# Substitutions in a minibinder against a Cupriavidus DUF4351 protein

A tryptophan lies on a helix of the target, a DUF4351 domain-containing protein from Cupriavidus, with an arginine beside it and an aspartate one turn away. It belongs to a largely helical site, paired here with a 71-residue minibinder. Every structure and effect described is a computed prediction rather than a measurement.

Target sequence: MREPRLDNLVAAVFRFENATSEETLLDTVRWLRRRVADNPVLSNTFVRWLKDVGSPHRHAGLDFTNVHNLMEAEMSLSTNIARWKANYRLEGLQEGRLEGLQEGRQEGLQQGQAMMLRNMLAKRFGPLPAELETRLNGASAEQLQAWGERLLSAQHLADVFEA

Starting binder: SVTLAEIVERSESSKTYIYIAFEIFEELRKQGASIEEAIEEAMEMLVGDFPAEVRRKVRRRLRRRVREALQ

The predicted pose of the binder on its target:
Amino acid sequence: MREPRLDNLVAAVFRFENATSEETLLDTVRWLRRRVADNPVLSNTFVRWLKDVGSPHRHAGLDFTNVHNLMEAEMSLSTNIARWKANYRLEGLQEGRLEGLQEGRQEGLQQGQAMMLRNMLAKRFGPLPAELETRLNGASAEQLQAWGERLLSAQHLADVFEA
Amino acid sequence: SVTLAEIVERSESSKTYIYIAFEIFEELRKQGASIEEAIEEAMEMLVGDFPAEVRRKVRRRLRRRVREALQ
């Protein structure tokens, strides 16, 4: 029994590209490292992928330039998250400020996910009605992921957005 | 339910999945696989669990990318 379907390699790539938090990025890289640990071809491939296309995920100053394997990628993410949290505590001394910064990063990531999905939908179905543009712009990462998954089986635009 | 395999099949503007498949292909080539062996093994590693129609579309796009790289 395969559960959940989010554990395949394609799902990990999608989760990384559409992640709305640094914790989700870390969890995805950690999962990927464990999944491909015994496969040098896949391990090397995903390290290069992170280094070459990770720029859309340069939130909080993520930099994979000096990473040579997925363990180092995981440690780099973990260190960045810890550094960000420590620096924020030292500065603010304000809980609302910390939450605001996390929300801003999540919104930026959500906007990128929505843009990617919108482009795919528009390419396949043509210009989107304004109401769907509004729904995409306000959608959660989970909603965007669900709609992206439906896109492959949809014959009409409405099929993507119906439950 | 819609799967991420179905998303890969329909994403005409996303190059990420073809990029990953090509990277697997190149790594296999470095290890000595022939062009056809590398294409088929990359397919198996990345989308081997996917429906046949998805695999055919991904294979077609991977072959196109490989052709472009050889020119």

Each mutant makes one substitution in the binder and is compared with the best design so far.

## Glu12 to His

Glu12, in the binder's first helix, has no steady contact with the target. With histidine here, the complex is predicted to be about as tight as the starting one. The pose shifts, but His12 also finds no lasting partner, which may explain the indifference. Glu12 stays.

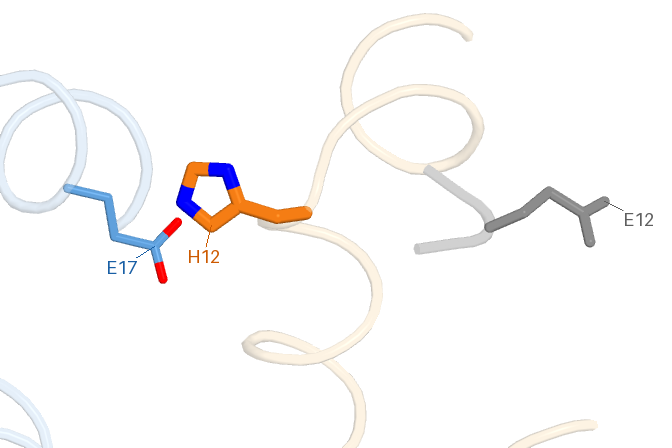
Glu12 to His near target Glu17, with the old binder laid onto the new pose, the old side chain gray, the new one orange and target residues blue. Each close-up shows one of several predicted models, with close polar atoms joined by dashes; some don't hold up in repeat predictions, and the text doesn't count them.

## Tyr19 to Glu

Tyr19, in the binder's second helix, rests against target Trp49 and hydrogen-bonds to target Asp52. The glutamate mutant's computed binding is worse, and it cannot be placed reliably on the target. Glutamate probably sacrifices aromatic packing while bringing a negative charge near the aspartate. Tyr19 stays.

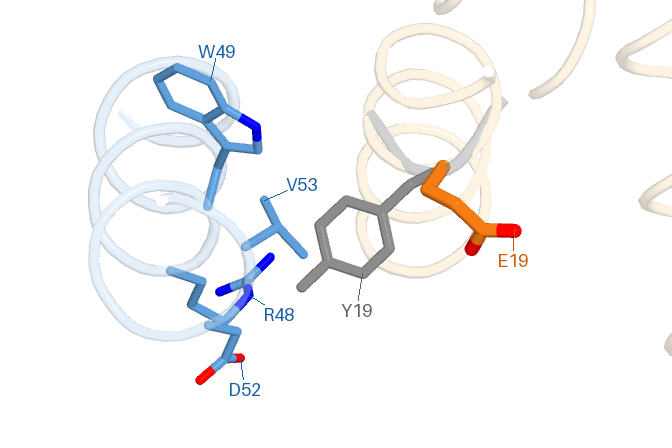
Tyr19 to Glu, with target Arg48, Trp49 and Asp52.

## Glu27 to Lys

Further along that helix, Glu27 touches the target's Val41, hydrogen-bonds to its Asn44 and forms a salt bridge with its Arg48. Introducing lysine is expected to weaken binding. No dependable pose emerges, but reversing the charge plausibly turns attraction to the arginine into repulsion. Glu27 is retained.

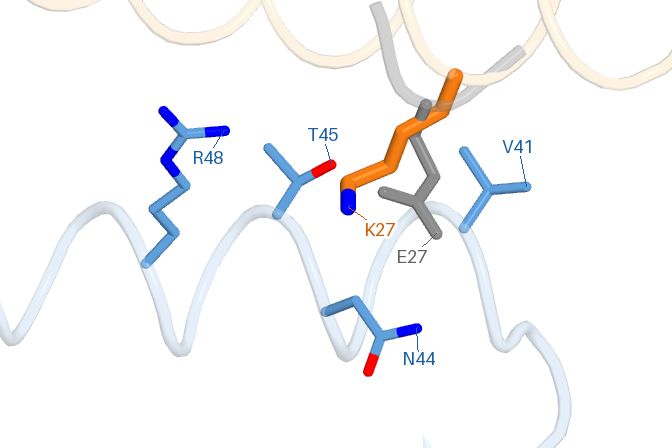
Glu27 to Lys, with target Val41, Asn44 and Arg48.

## Val2 to Tyr

Val2, in the binder's opening loop, makes no consistent contact. The tyrosine mutant's estimated affinity is higher than that of the best design so far, and Tyr2 is carried forward.

Tyr2 lies against target Ala11, Phe14 and Arg15, and its backbone hydrogen-bonds to that of target Leu6. The pose shifts, adding backbone hydrogen bonds from binder Ser1 to target Arg5 and from binder Leu4 and Ala5 to target Glu3. The ring seems to reach a surface that valine cannot, anchoring this end of the chain.

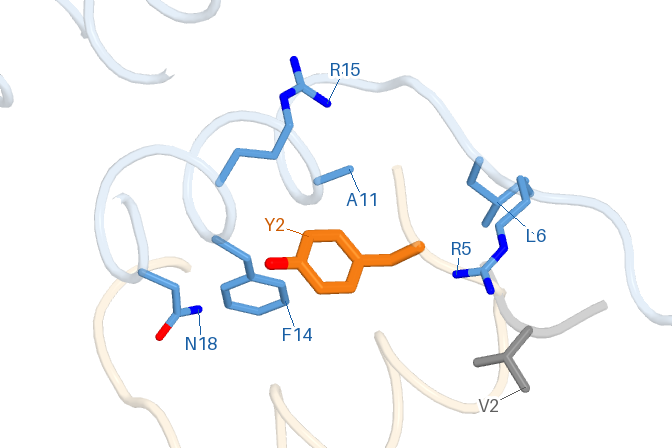
Val2 to Tyr, with target Leu6, Ala11, Phe14 and Arg15, and the old binder laid onto the new pose.

## Met45 to Gln

Met45, in the binder's third helix, sits against target Val41 and Leu42. Glutamine is predicted to be a large setback, and the binder's placement becomes uncertain. Although similar in length to methionine, it would press a polar amide against side chains that offer no hydrogen bonds, a likely cost. Met45 stays.

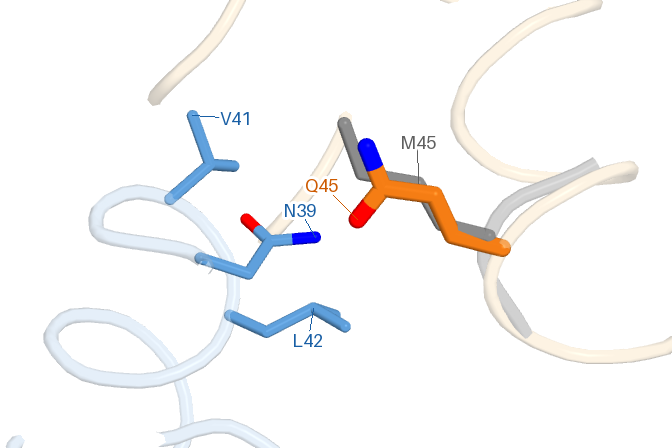
Met45 to Gln, with target Asn39, Val41 and Leu42.

## Ile24 to Phe

Ile24, in the binder's second helix, meets target Leu42 and Thr45. With phenylalanine, the modelled complex is far looser and has no trustworthy pose. Both side chains are hydrophobic, so shape is the likelier problem: a rigid ring may not fit the space isoleucine fills. Ile24 stays.

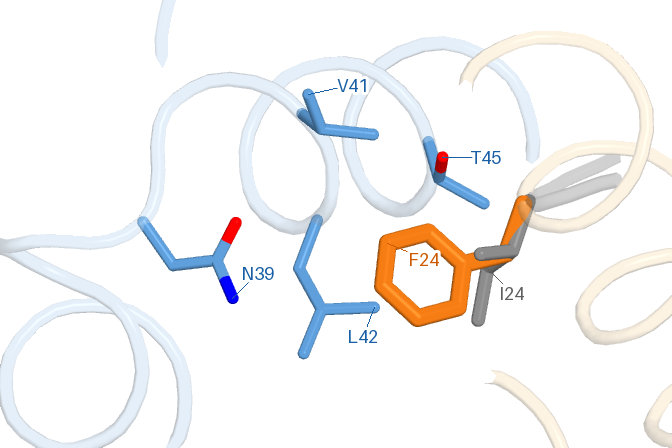
Ile24 to Phe, with target Val41, Leu42 and Thr45.

## Met45 to Trp

Tryptophan now replaces the binder methionine that touches target Val41 and Leu42. Against the best design so far, its predicted binding is worse, and its contacts cannot be assigned with confidence. The indole is largely nonpolar but may be too bulky here. Met45 is again retained.

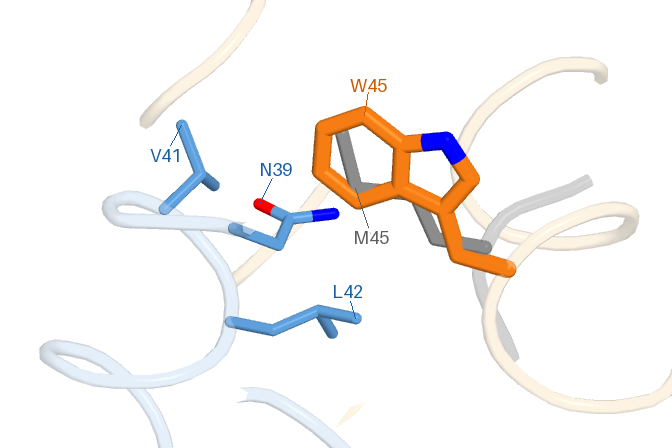
Met45 to Trp, with target Asn39, Val41 and Leu42.

## Leu28 to Trp

Leu28, in the binder's second helix, leans on target Val41. Introducing tryptophan is expected to make binding much weaker. Without a reliable pose the cause is uncertain, but the large ring may crowd the target or the binder's own helices. Leu28 stays.

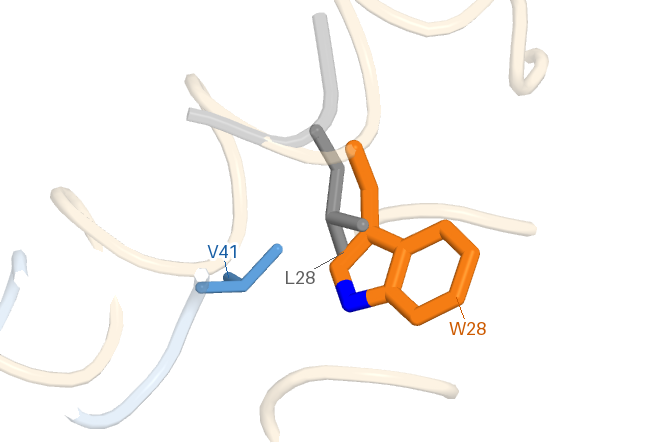
Leu28 to Trp, with target Val41.

## Glu23 to Leu

Glu23, in the binder's second helix, forms a salt bridge with target Arg48 but lies near the like charge of target Asp52. The leucine mutant's estimated affinity is far higher, and Leu23 is carried forward alongside Tyr2.

Leu23 nestles against target Thr45, Arg48 and Trp49, while binder Glu26 takes up a salt bridge with the arginine. The gain probably combines nonpolar packing with relief of repulsion. It comes despite binder Leu4 losing its hydrogen bond to target Glu3, and binder Glu27 its contact with target Val41. A salt bridge alone does not show that a charged residue suits its position.

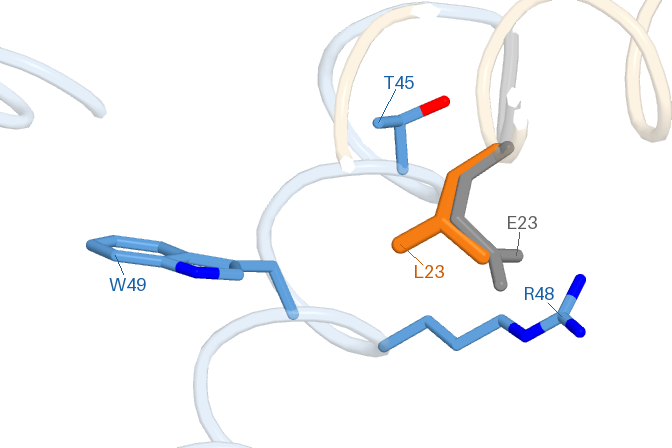
Glu23 to Leu, with target Thr45, Arg48 and Trp49.

## Leu46 to Gln

Leu46, in the binder's third helix, contacts target Leu9 and Val10. Glutamine is predicted to be a major setback. It only grazes target Leu6 and Val10, and although binder Glu27 regains target Val41, the loss of hydrophobic packing appears to dominate. Leu46 stays.

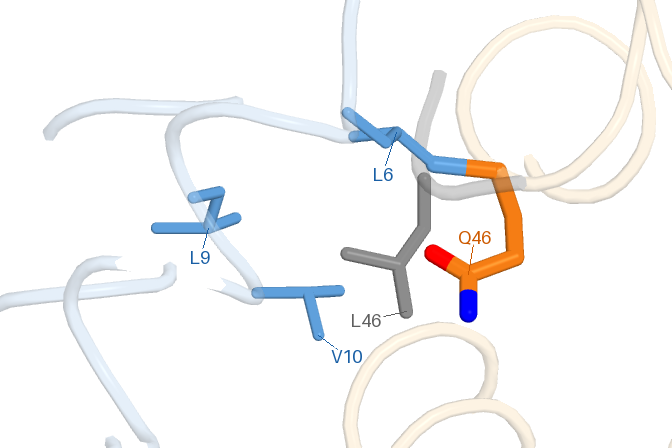
Leu46 to Gln, with target Leu6, Leu9 and Val10.

## Ser11 to Ile

Ser11, in the binder's first helix, just brushes target Phe14. With isoleucine, the modelled complex is about as tight as before. Ile11 reaches target Val10, but binder Thr16 and Leu46 lose contact with target Val13 and Leu9, respectively. These changes may cancel, and Ser11 stays.

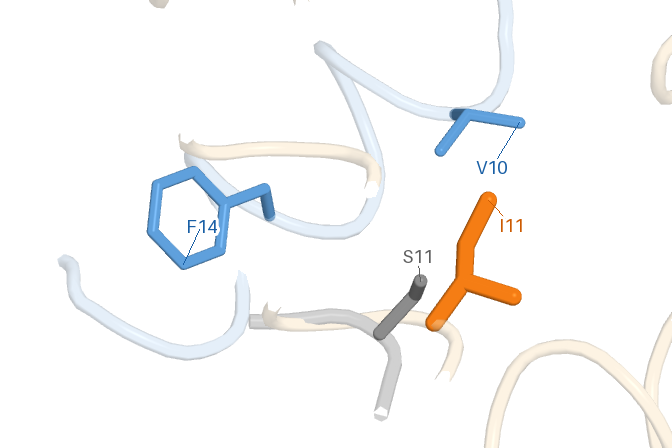
Ser11 to Ile, with target Val10 and Phe14.

## Ser14 to Asn

Ser14, in the loop between the binder's first two helices, lightly touches target Glu17. The asparagine mutant's computed binding is roughly equivalent. Asn14 hydrogen-bonds to that glutamate and meets target Phe14, while other contacts rearrange. The new bond may do little more than replace one to water. Ser14 stays.

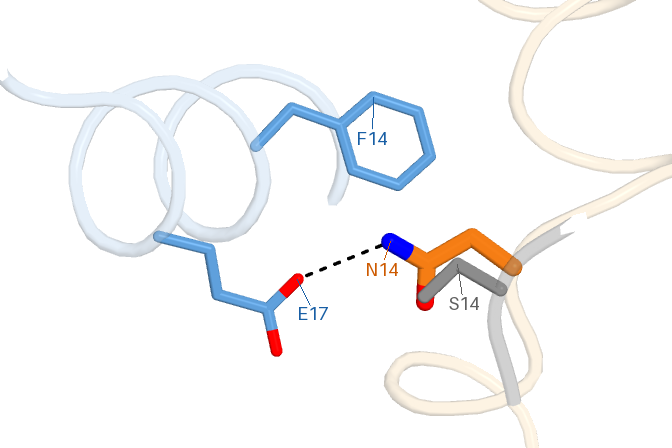
Ser14 to Asn, with target Phe14 and Glu17.

## Met45 to Leu

Binder Met45 still lies against target Val41 and Leu42. Introducing leucine is expected to leave binding about the same. Of the pair, it touches only target Leu42. Set beside glutamine and tryptophan, this suggests that the position needs a nonpolar side chain of moderate size. Met45 is kept.

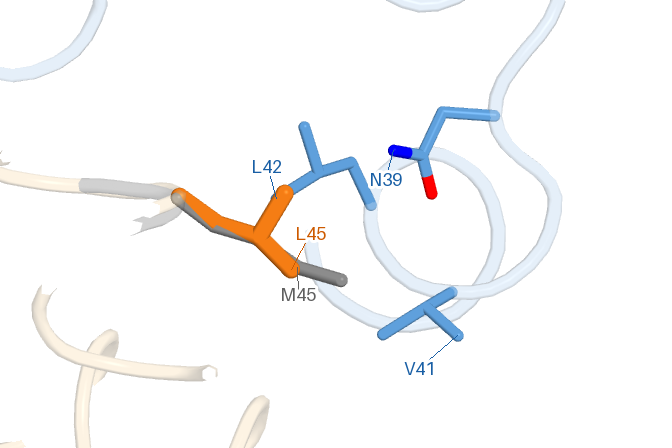
Met45 to Leu, with target Val41 and Leu42, and the old binder laid onto the new pose.

## Tyr17 to Val

Tyr17, in the binder's second helix, contacts target Val10 in the starting design but now only skims target Phe14. The valine mutant's estimated affinity is higher, and Val17 is carried forward. It settles against target Phe14, so a compact branched side chain may fit beside that ring more easily than tyrosine does.

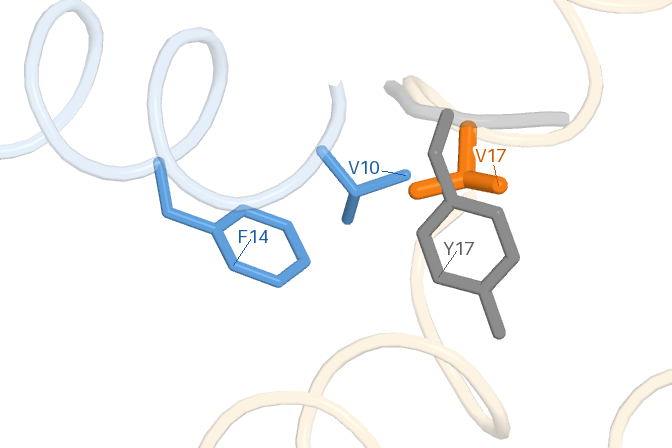
Tyr17 to Val, with target Val10 and Phe14.

## Arg10 to Tyr

Arg10, in the binder's first helix, rests on target Phe14. Tyrosine is predicted to make little difference. It touches target Val10, Val13 and Phe14 and hydrogen-bonds to target Glu17. Among other changes, however, binder Tyr2 loses its hold on target Leu6 and Ala11, so one anchor may form at another's expense. Arg10 stays.

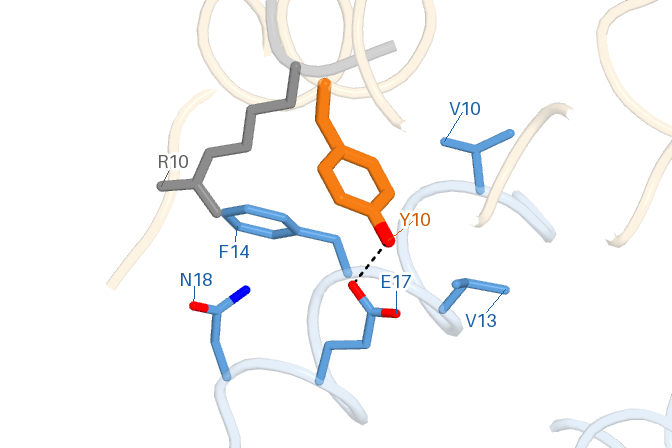
Arg10 to Tyr, with target Val10, Val13, Phe14 and Glu17.

## Leu4 to Tyr

Leu4, early in the binder's first helix, contacts target Leu6. With tyrosine, the complex is predicted to be about as tight as with the best design so far. The ring meets the same partner, apparently adding little, while binder Tyr2 loses contact with target Ala11. Leu4 stays.

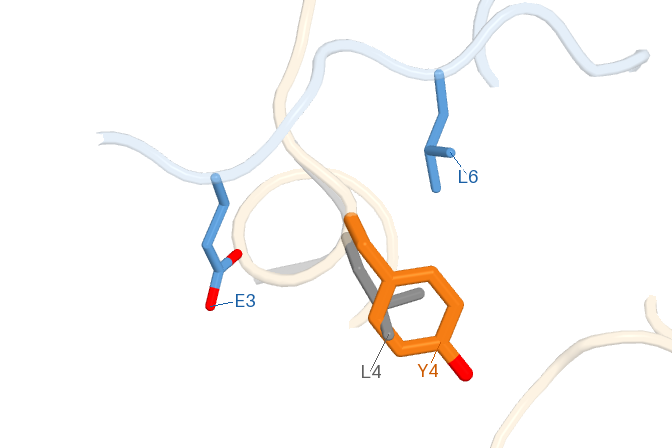
Leu4 to Tyr, with target Glu3 and Leu6.

## Val2 to Tyr, Tyr17 to Val and Glu23 to Leu together

The best design overall carries these three substitutions. Its interface is modelled with confidence, and its predicted binding is far better than that of the starting design.

Final binder: SYTLAEIVERSESSKTVIYIAFLIFEELRKQGASIEEAIEEAMEMLVGDFPAEVRRKVRRRLRRRVREALQ

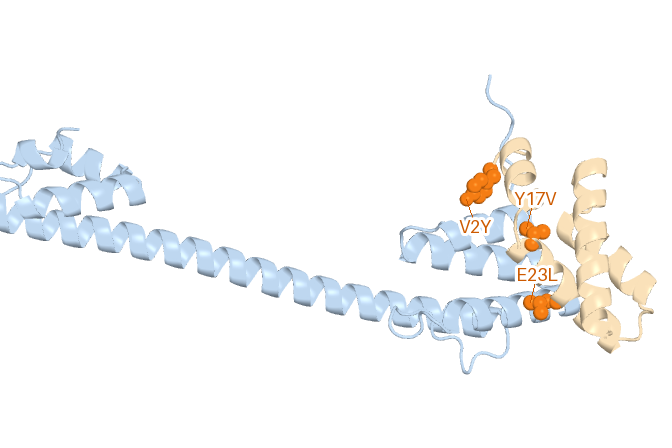
The final complex, with the target pale blue, the binder pale orange, and binder Tyr2, Val17 and Leu23 as orange spheres.

## What this target wants from a binder

The predictions favor a mostly hydrophobic interface centered on the binder's second helix. There, Tyr19 offers a ring to target Trp49 and a hydrogen bond to target Asp52, while leucine at 23 covers target Thr45, Arg48 and Trp49. Binder Thr16 and Ile20 also meet the tryptophan, though neither is varied here. Negative charge appears better placed at binder positions 26 and 27, where it pairs with target Arg48.

Aliphatic side chains of moderate size are favored at binder positions 24, 28 and 45, around target Val41 and Leu42, and at binder position 46, against target Leu9 and Val10. Near target Phe14, the preference is for a compact valine at binder position 17 and a tyrosine reaching in from position 2.

The predictions argue against giving the binder glutamate at 19 or 23, lysine at 27, glutamine at 45 or 46, or bulky rings at 24, 28 or 45. The substitutions tried at 4, 10, 11, 12 and 14 change little, even when they add contacts.